# Shaping a minibinder against an antibiotic biosynthesis monooxygenase

The surface covered by this minibinder lay where helices, strands and a loop met on an antibiotic biosynthesis monooxygenase from Alphaproteobacteria. It consisted of a hydrophobic patch bordered by acidic and polar side chains.

Target sequence: MPLTLLVLIPAKPGQGDALGEALKGLVAPTRAEAGNISYDAHRSNDNPDLFMMYETWESQAALDSHFQQPHMQAAMARLPELVEGELKLQGFTKIS

Starting binder: SKKELRKRKKLKALLKEFKKALRKTRKRIKKGELNEAAQKMYQMFKAIYNTFKSGKATDPIALLVHVSFFKAYMALQ

The binder's third helix lay across the patch, while its second helix and the preceding loop met the helical side. All complexes were computer models, so every outcome was a prediction rather than a measurement. Each mutant was compared with the parent sequence, meaning the best design up to that point.

## 1. A37D

Binder A37, in helix 2, rested against target D64. The aspartate mutant ranked lower and was set aside. The binder adopted a different pose, with D37 against target P80, so the loss was hard to trace to any one contact.

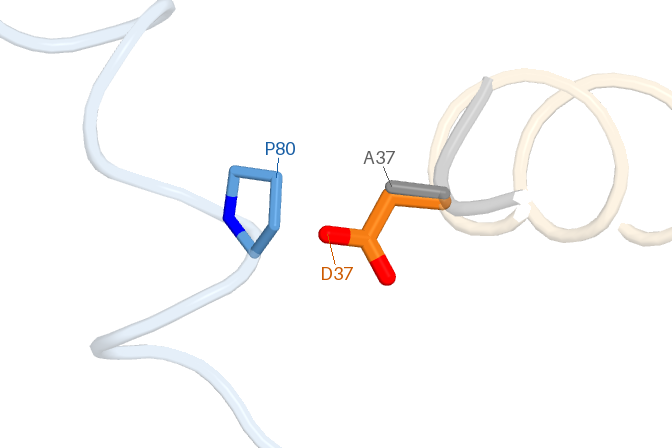
A37D near target P80, with the old binder laid onto the new pose, the old side chain gray, the new one orange and target residues blue. Each close-up shows one of several predicted models, with close polar atoms joined by dashes; the description keeps to bonds found in a majority of the models.

## 2. F45H

Binder F45, also in helix 2, had no consistent contact with the target. Histidine outperformed it in silico, and this mutant became the parent sequence. H45 made no lasting contact either. Elsewhere, binder L64 gained target E86 and binder V65 gained target L79, while binder F69 lost target L87. The benefit was probably indirect, perhaps a change in how the helices settled.

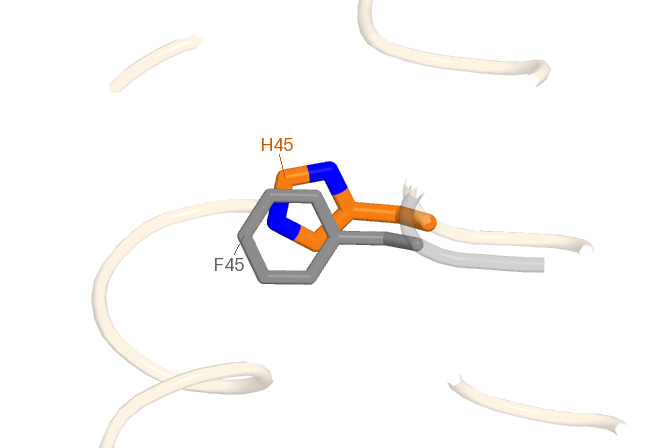
F45H, with no target residue close enough to draw.

## 3. L64F+Q77R

Binder L64, in helix 3, lay against target loop residues G85 and E86, and the binder's terminal Q77 hydrogen-bonded to target D64. The pair of substitutions was predicted to weaken binding greatly and was dropped. No reliable placement of the binder emerged. Crowding by the ring or loss of the hydrogen bond could have been responsible, but neither substitution was tested alone.

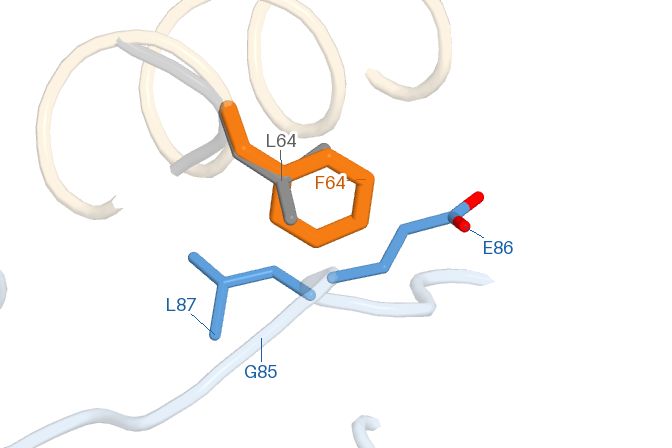
L64F, laid onto the parent's pose, beside target G85, E86 and L87.

## 4. L76Q

Near the end of helix 3, binder L76 touched L5 on a target strand. With glutamine there, the design ranked far below the parent sequence. The pose changed, and Q76 met target Q73 instead. A polar amide was probably a poor replacement in a leucine-to-leucine contact.

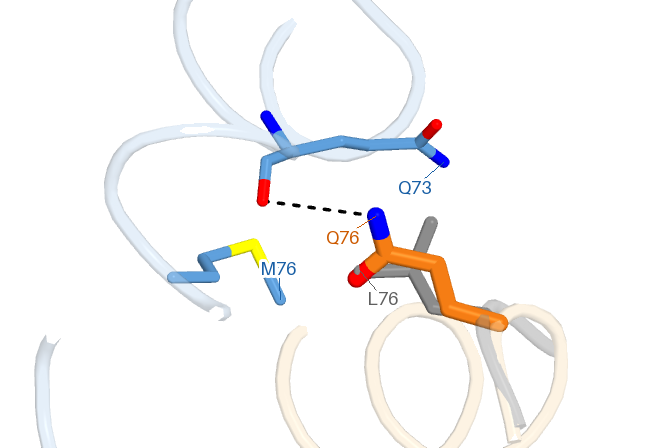
L76Q near target Q73 and M76, with the old binder laid onto the new pose.

## 5. L76F

The same binder leucine, the partner of target L5, was changed to phenylalanine. This mutant underperformed in silico, so leucine stayed. Again the binder sat differently, with F76 against target Q73. Hydrophobicity alone seemed insufficient, as a broad, rigid ring may not have fitted where the branched leucine did.

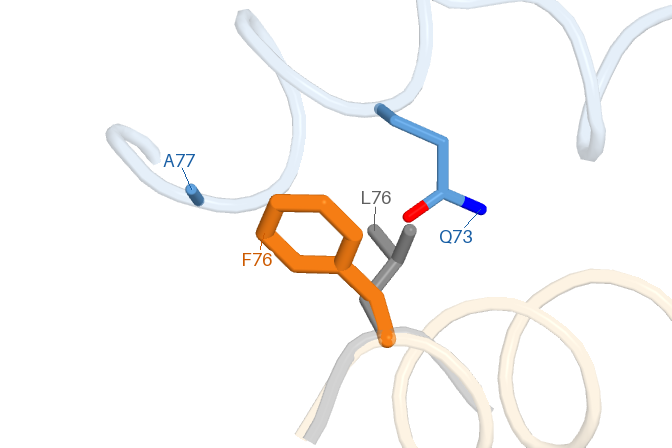
L76F near target Q73 and A77, with the old binder laid onto the new pose.

## 6. I61N

Binder I61, at the start of helix 3, leaned on target E84. Asparagine was predicted to strengthen binding and joined H45 in the parent sequence. N61 kept that contact and added hydrogen bonds to the backbone of target V83 and G85. Binder F69 regained target L87, while binder A62 loosened from target P80. The amide likely helped by satisfying backbone groups in the loop, which isoleucine could not do.

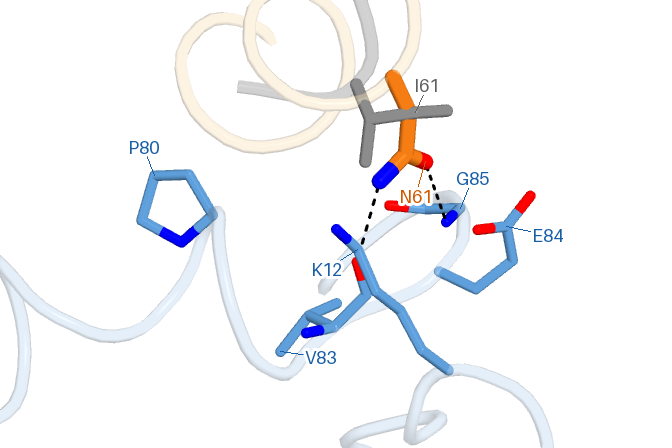
I61N among target K12, P80, V83, E84 and G85.

## 7. L76S

Serine replaced binder L76, which still touched target L5. The mutant ranked far lower and was discarded. S76 only grazed target Q60 and L89, although binder A62 returned to target P80. The small polar side chain probably left the hydrophobic strand surface uncovered.

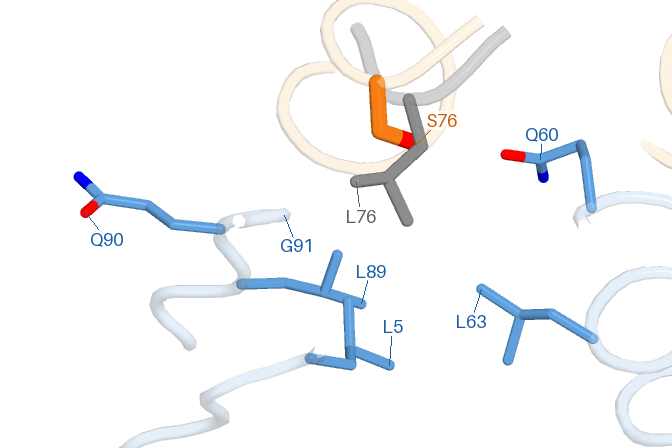
L76S with target L5, Q60, L63, L89, Q90 and G91.

## 8. A37D

Binder A37, still against target D64, was changed to aspartate in a parent sequence that now carried H45 and N61. The ranking was essentially unchanged, and alanine was retained. D37 touched target D64 and Q68 without a change of pose. The contrast with mutant 1 suggested that this substitution's effect depended on the rest of the binder.

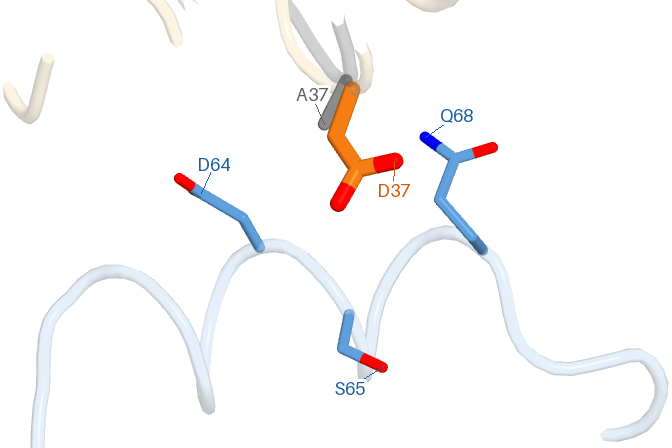
A37D beside target D64, S65 and Q68.

## 9. F69W+Y73F

In helix 3, binder F69 nestled among target F67, M76, L87 and L89, and binder Y73 also touched target F67. The double mutant ranked lower and was not kept. Both new rings had the same partners as before, so the contacts did not explain the decline. Either tryptophan's bulk or the missing tyrosine hydroxyl might have mattered.

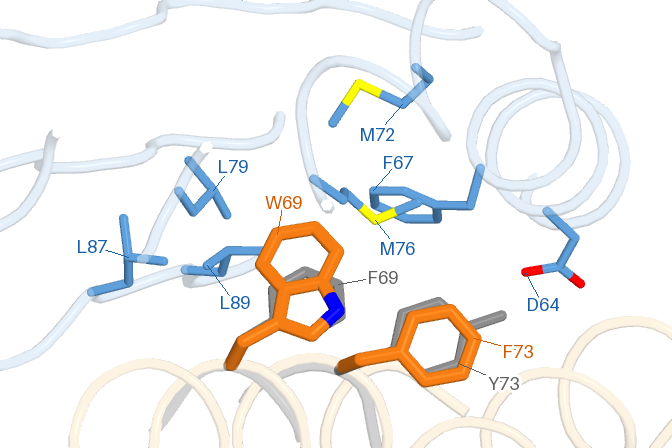
F69W+Y73F with target D64, F67, M72, M76, L79, L87 and L89.

## 10. K40Q

Binder K40, in helix 2, only brushed target Q68. Glutamine left predicted binding about the same, and lysine remained. Q40 was just as loosely engaged with that residue, suggesting that the positive charge contributed little here.

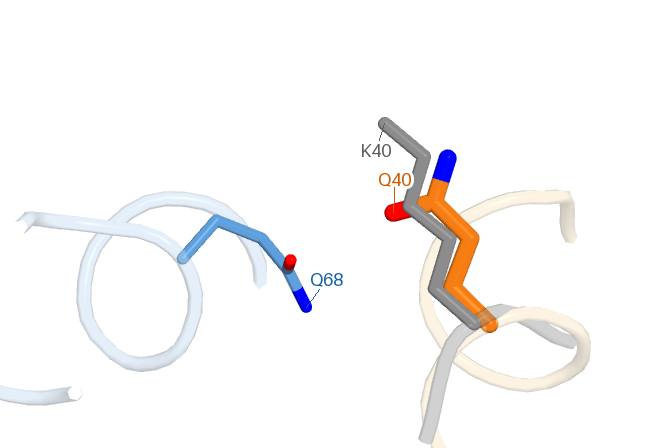
K40Q beside target Q68.

## 11. S68H+F69Y

Binder S68, in helix 3, touched target E86 and hydrogen-bonded to the backbone of target L87, while binder F69 occupied the hydrophobic patch. Changing both made the design underperform severely in silico, and the parent sequence stood. The binder could not be placed with confidence. Histidine may have crowded the loop, or tyrosine may have buried a hydroxyl unfavorably; this mutant could not separate the two.

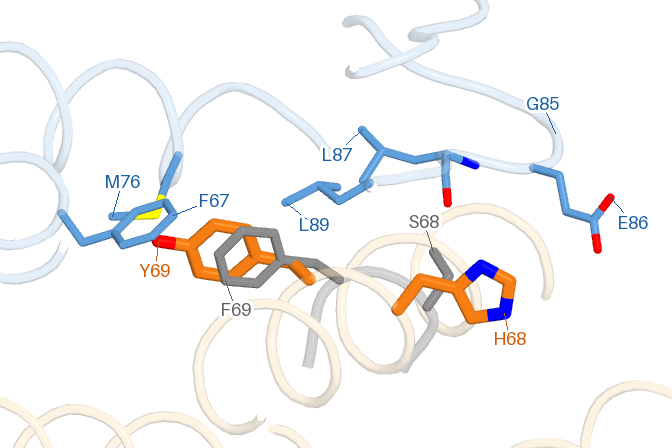
S68H+F69Y with target F67, M76, G85, E86, L87 and L89.

## 12. S68H

Here only binder S68, the partner of target E86 and the L87 backbone, was replaced. Histidine was predicted to weaken binding sharply and was rejected. H68 still touched target E86, but the hydrogen bond disappeared. Binder L64 lost target E86 and binder F69 lost target L87, while binder A62 gained target P80. The larger side chain probably wedged the helix away from the loop. S68H could thus account for the previous result, leaving the effect of F69Y unknown.

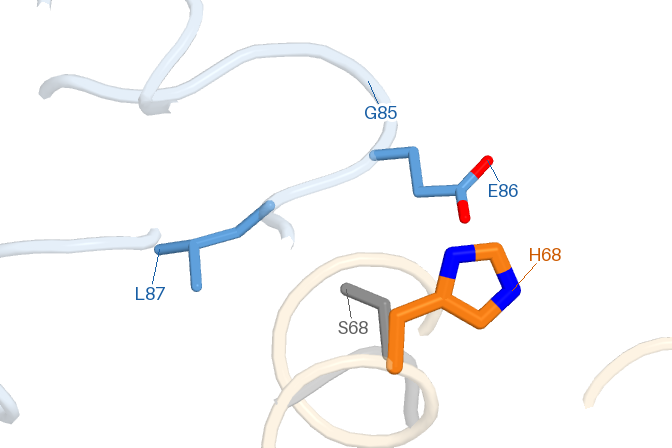
S68H against target G85, E86 and L87.

## 13. A62S

Binder A62, early in helix 3, lay at the fringe of target P80. The serine mutant ranked level with the parent sequence and was not adopted. S62 made the same marginal contact, so its hydroxyl apparently neither helped nor interfered.

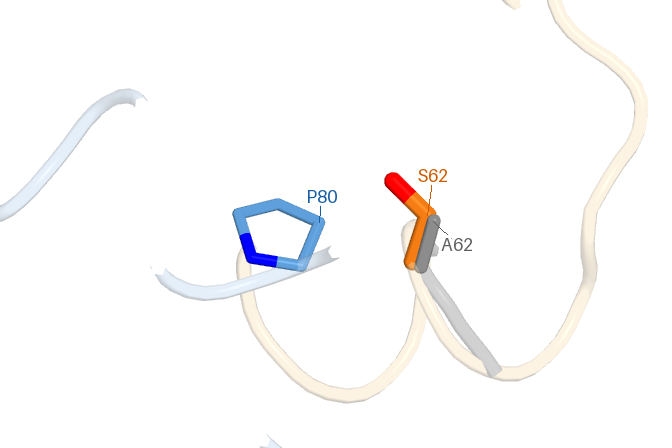
A62S near target P80.

## 14. N35Q

From the loop before helix 2, binder N35 hydrogen-bonded to target D64. Lengthening it to glutamine gave a mutant that ranked far lower, so asparagine stayed. No dependable binding arrangement was found. The extra methylene may have been hard to accommodate, though there were no trustworthy contacts to confirm this.

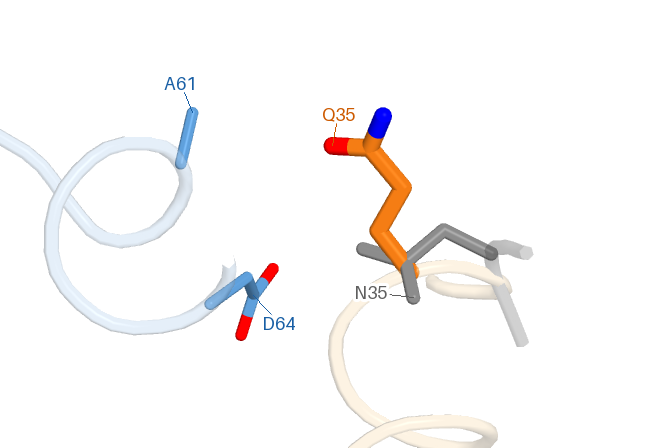
N35Q, laid onto the parent's pose, near target A61 and D64.

## 15. N35S

Binder N35, with its hydrogen bond to target D64, was next shortened to serine. Predicted binding hardly moved, and the parent sequence was kept. S35 scarcely reached target D64. The hydrogen bond therefore seemed dispensable, pointing to length as the likelier problem with glutamine.

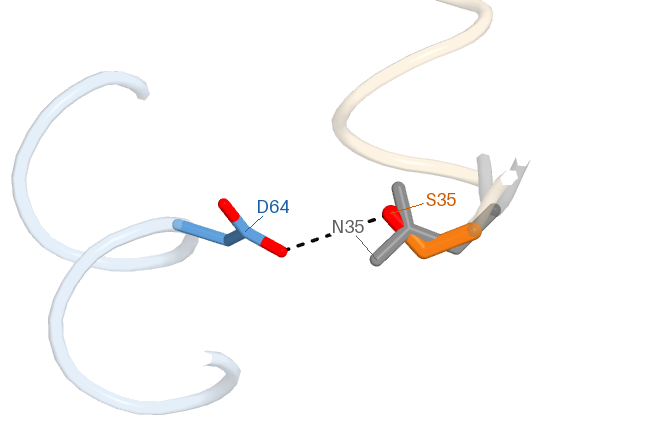
N35S beside target D64.

## 16. N61K+H66V

Binder N61 touched target E84 and bonded to the backbone of target V83 and G85, while binder H66, also in helix 3, rested on target P80. This mutant underperformed in silico and was left behind. K61 formed a salt bridge with target E84 but lacked the backbone bonds. V66 had no stable target partner, and binder L76 picked up target Q90. The charge pair apparently did not offset the losses, although the two substitutions could not be judged separately.

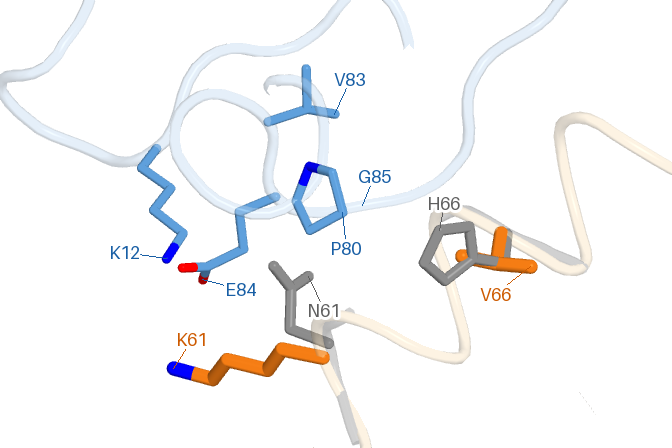
N61K+H66V with target K12, P80, V83, E84 and G85.

## 17. A37D+M44Q

Along helix 2, binder A37 contacted target D64, and binder M44 only skimmed target Q73. Together the substitutions ranked higher, and both entered the parent sequence. D37 touched target D64 and Q68, while Q44 hydrogen-bonded to target Q68 and Q73. Binder K40, A62 and L76 also settled against target Q68, P80 and Q90, respectively. Because A37D alone had been neutral on the same parent, the gain likely came from M44Q pairing amide with amide, though D37 may have assisted.

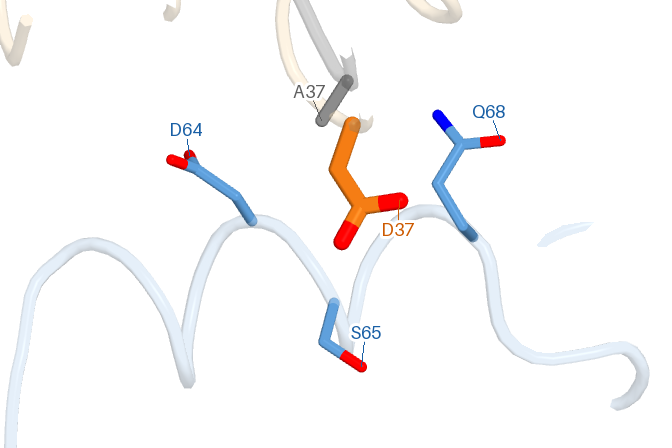
A37D with target D64, S65 and Q68.

## 18. T25A

Binder T25, in helix 1, had no persistent contact with the target. Alanine performed about equally in silico and was not carried forward. A25 did not engage the target either, as expected of a position outside the interface.

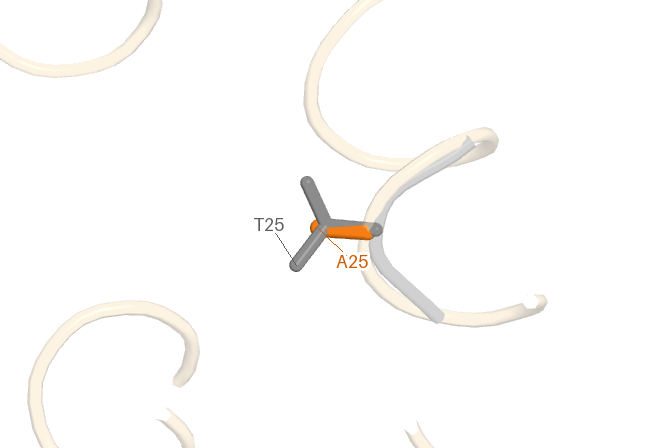
T25A, with no target residue near enough to show.

## What the target favored

The best design carried A37D+M44Q+F45H+I61N. It ranked far higher than the start, and its interface was predicted with confidence.

Final sequence: SKKELRKRKKLKALLKEFKKALRKTRKRIKKGELNEDAQKMYQQHKAIYNTFKSGKATDPNALLVHVSFFKAYMALQ

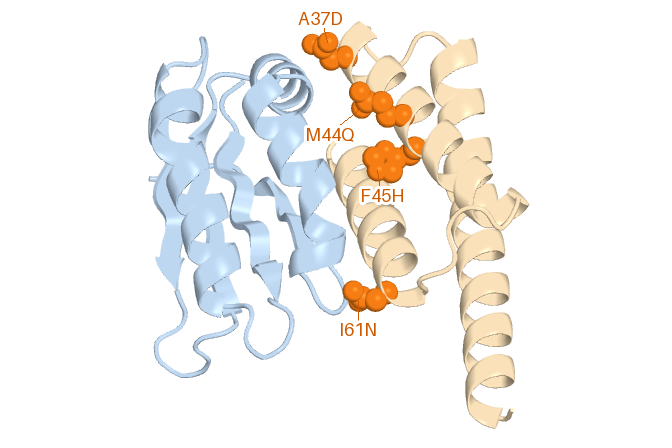
The whole final complex, with the target pale blue, the binder pale orange and side chains that differ from the start as orange spheres.

The predictions favored a hydrophobic center. Binder F69 sat among target F67, M76, L87 and L89, supported by binder M41, V65, A72 and Y73. At binder position 76, leucine against target L5 was preferred to an aromatic ring and strongly preferred to polar side chains.

Around that center, the models favored neutral hydrogen-bonding groups: asparagine at binder position 61 and a small serine at 68 for the target's loop backbone, and glutamine at 44 for target Q68 and Q73. Binder N35, Y73 and Q77 bonded to target D64, although serine served about as well at 35. Histidine was preferred to phenylalanine at binder position 45, apparently indirectly.

The predictions argued against extra bulk at binder positions 35 and 68, and against L64F+Q77R, F69W+Y73F and N61K+H66V, which were judged only as pairs. The substitutions tried at the peripheral binder positions 25, 40 and 62 made little difference.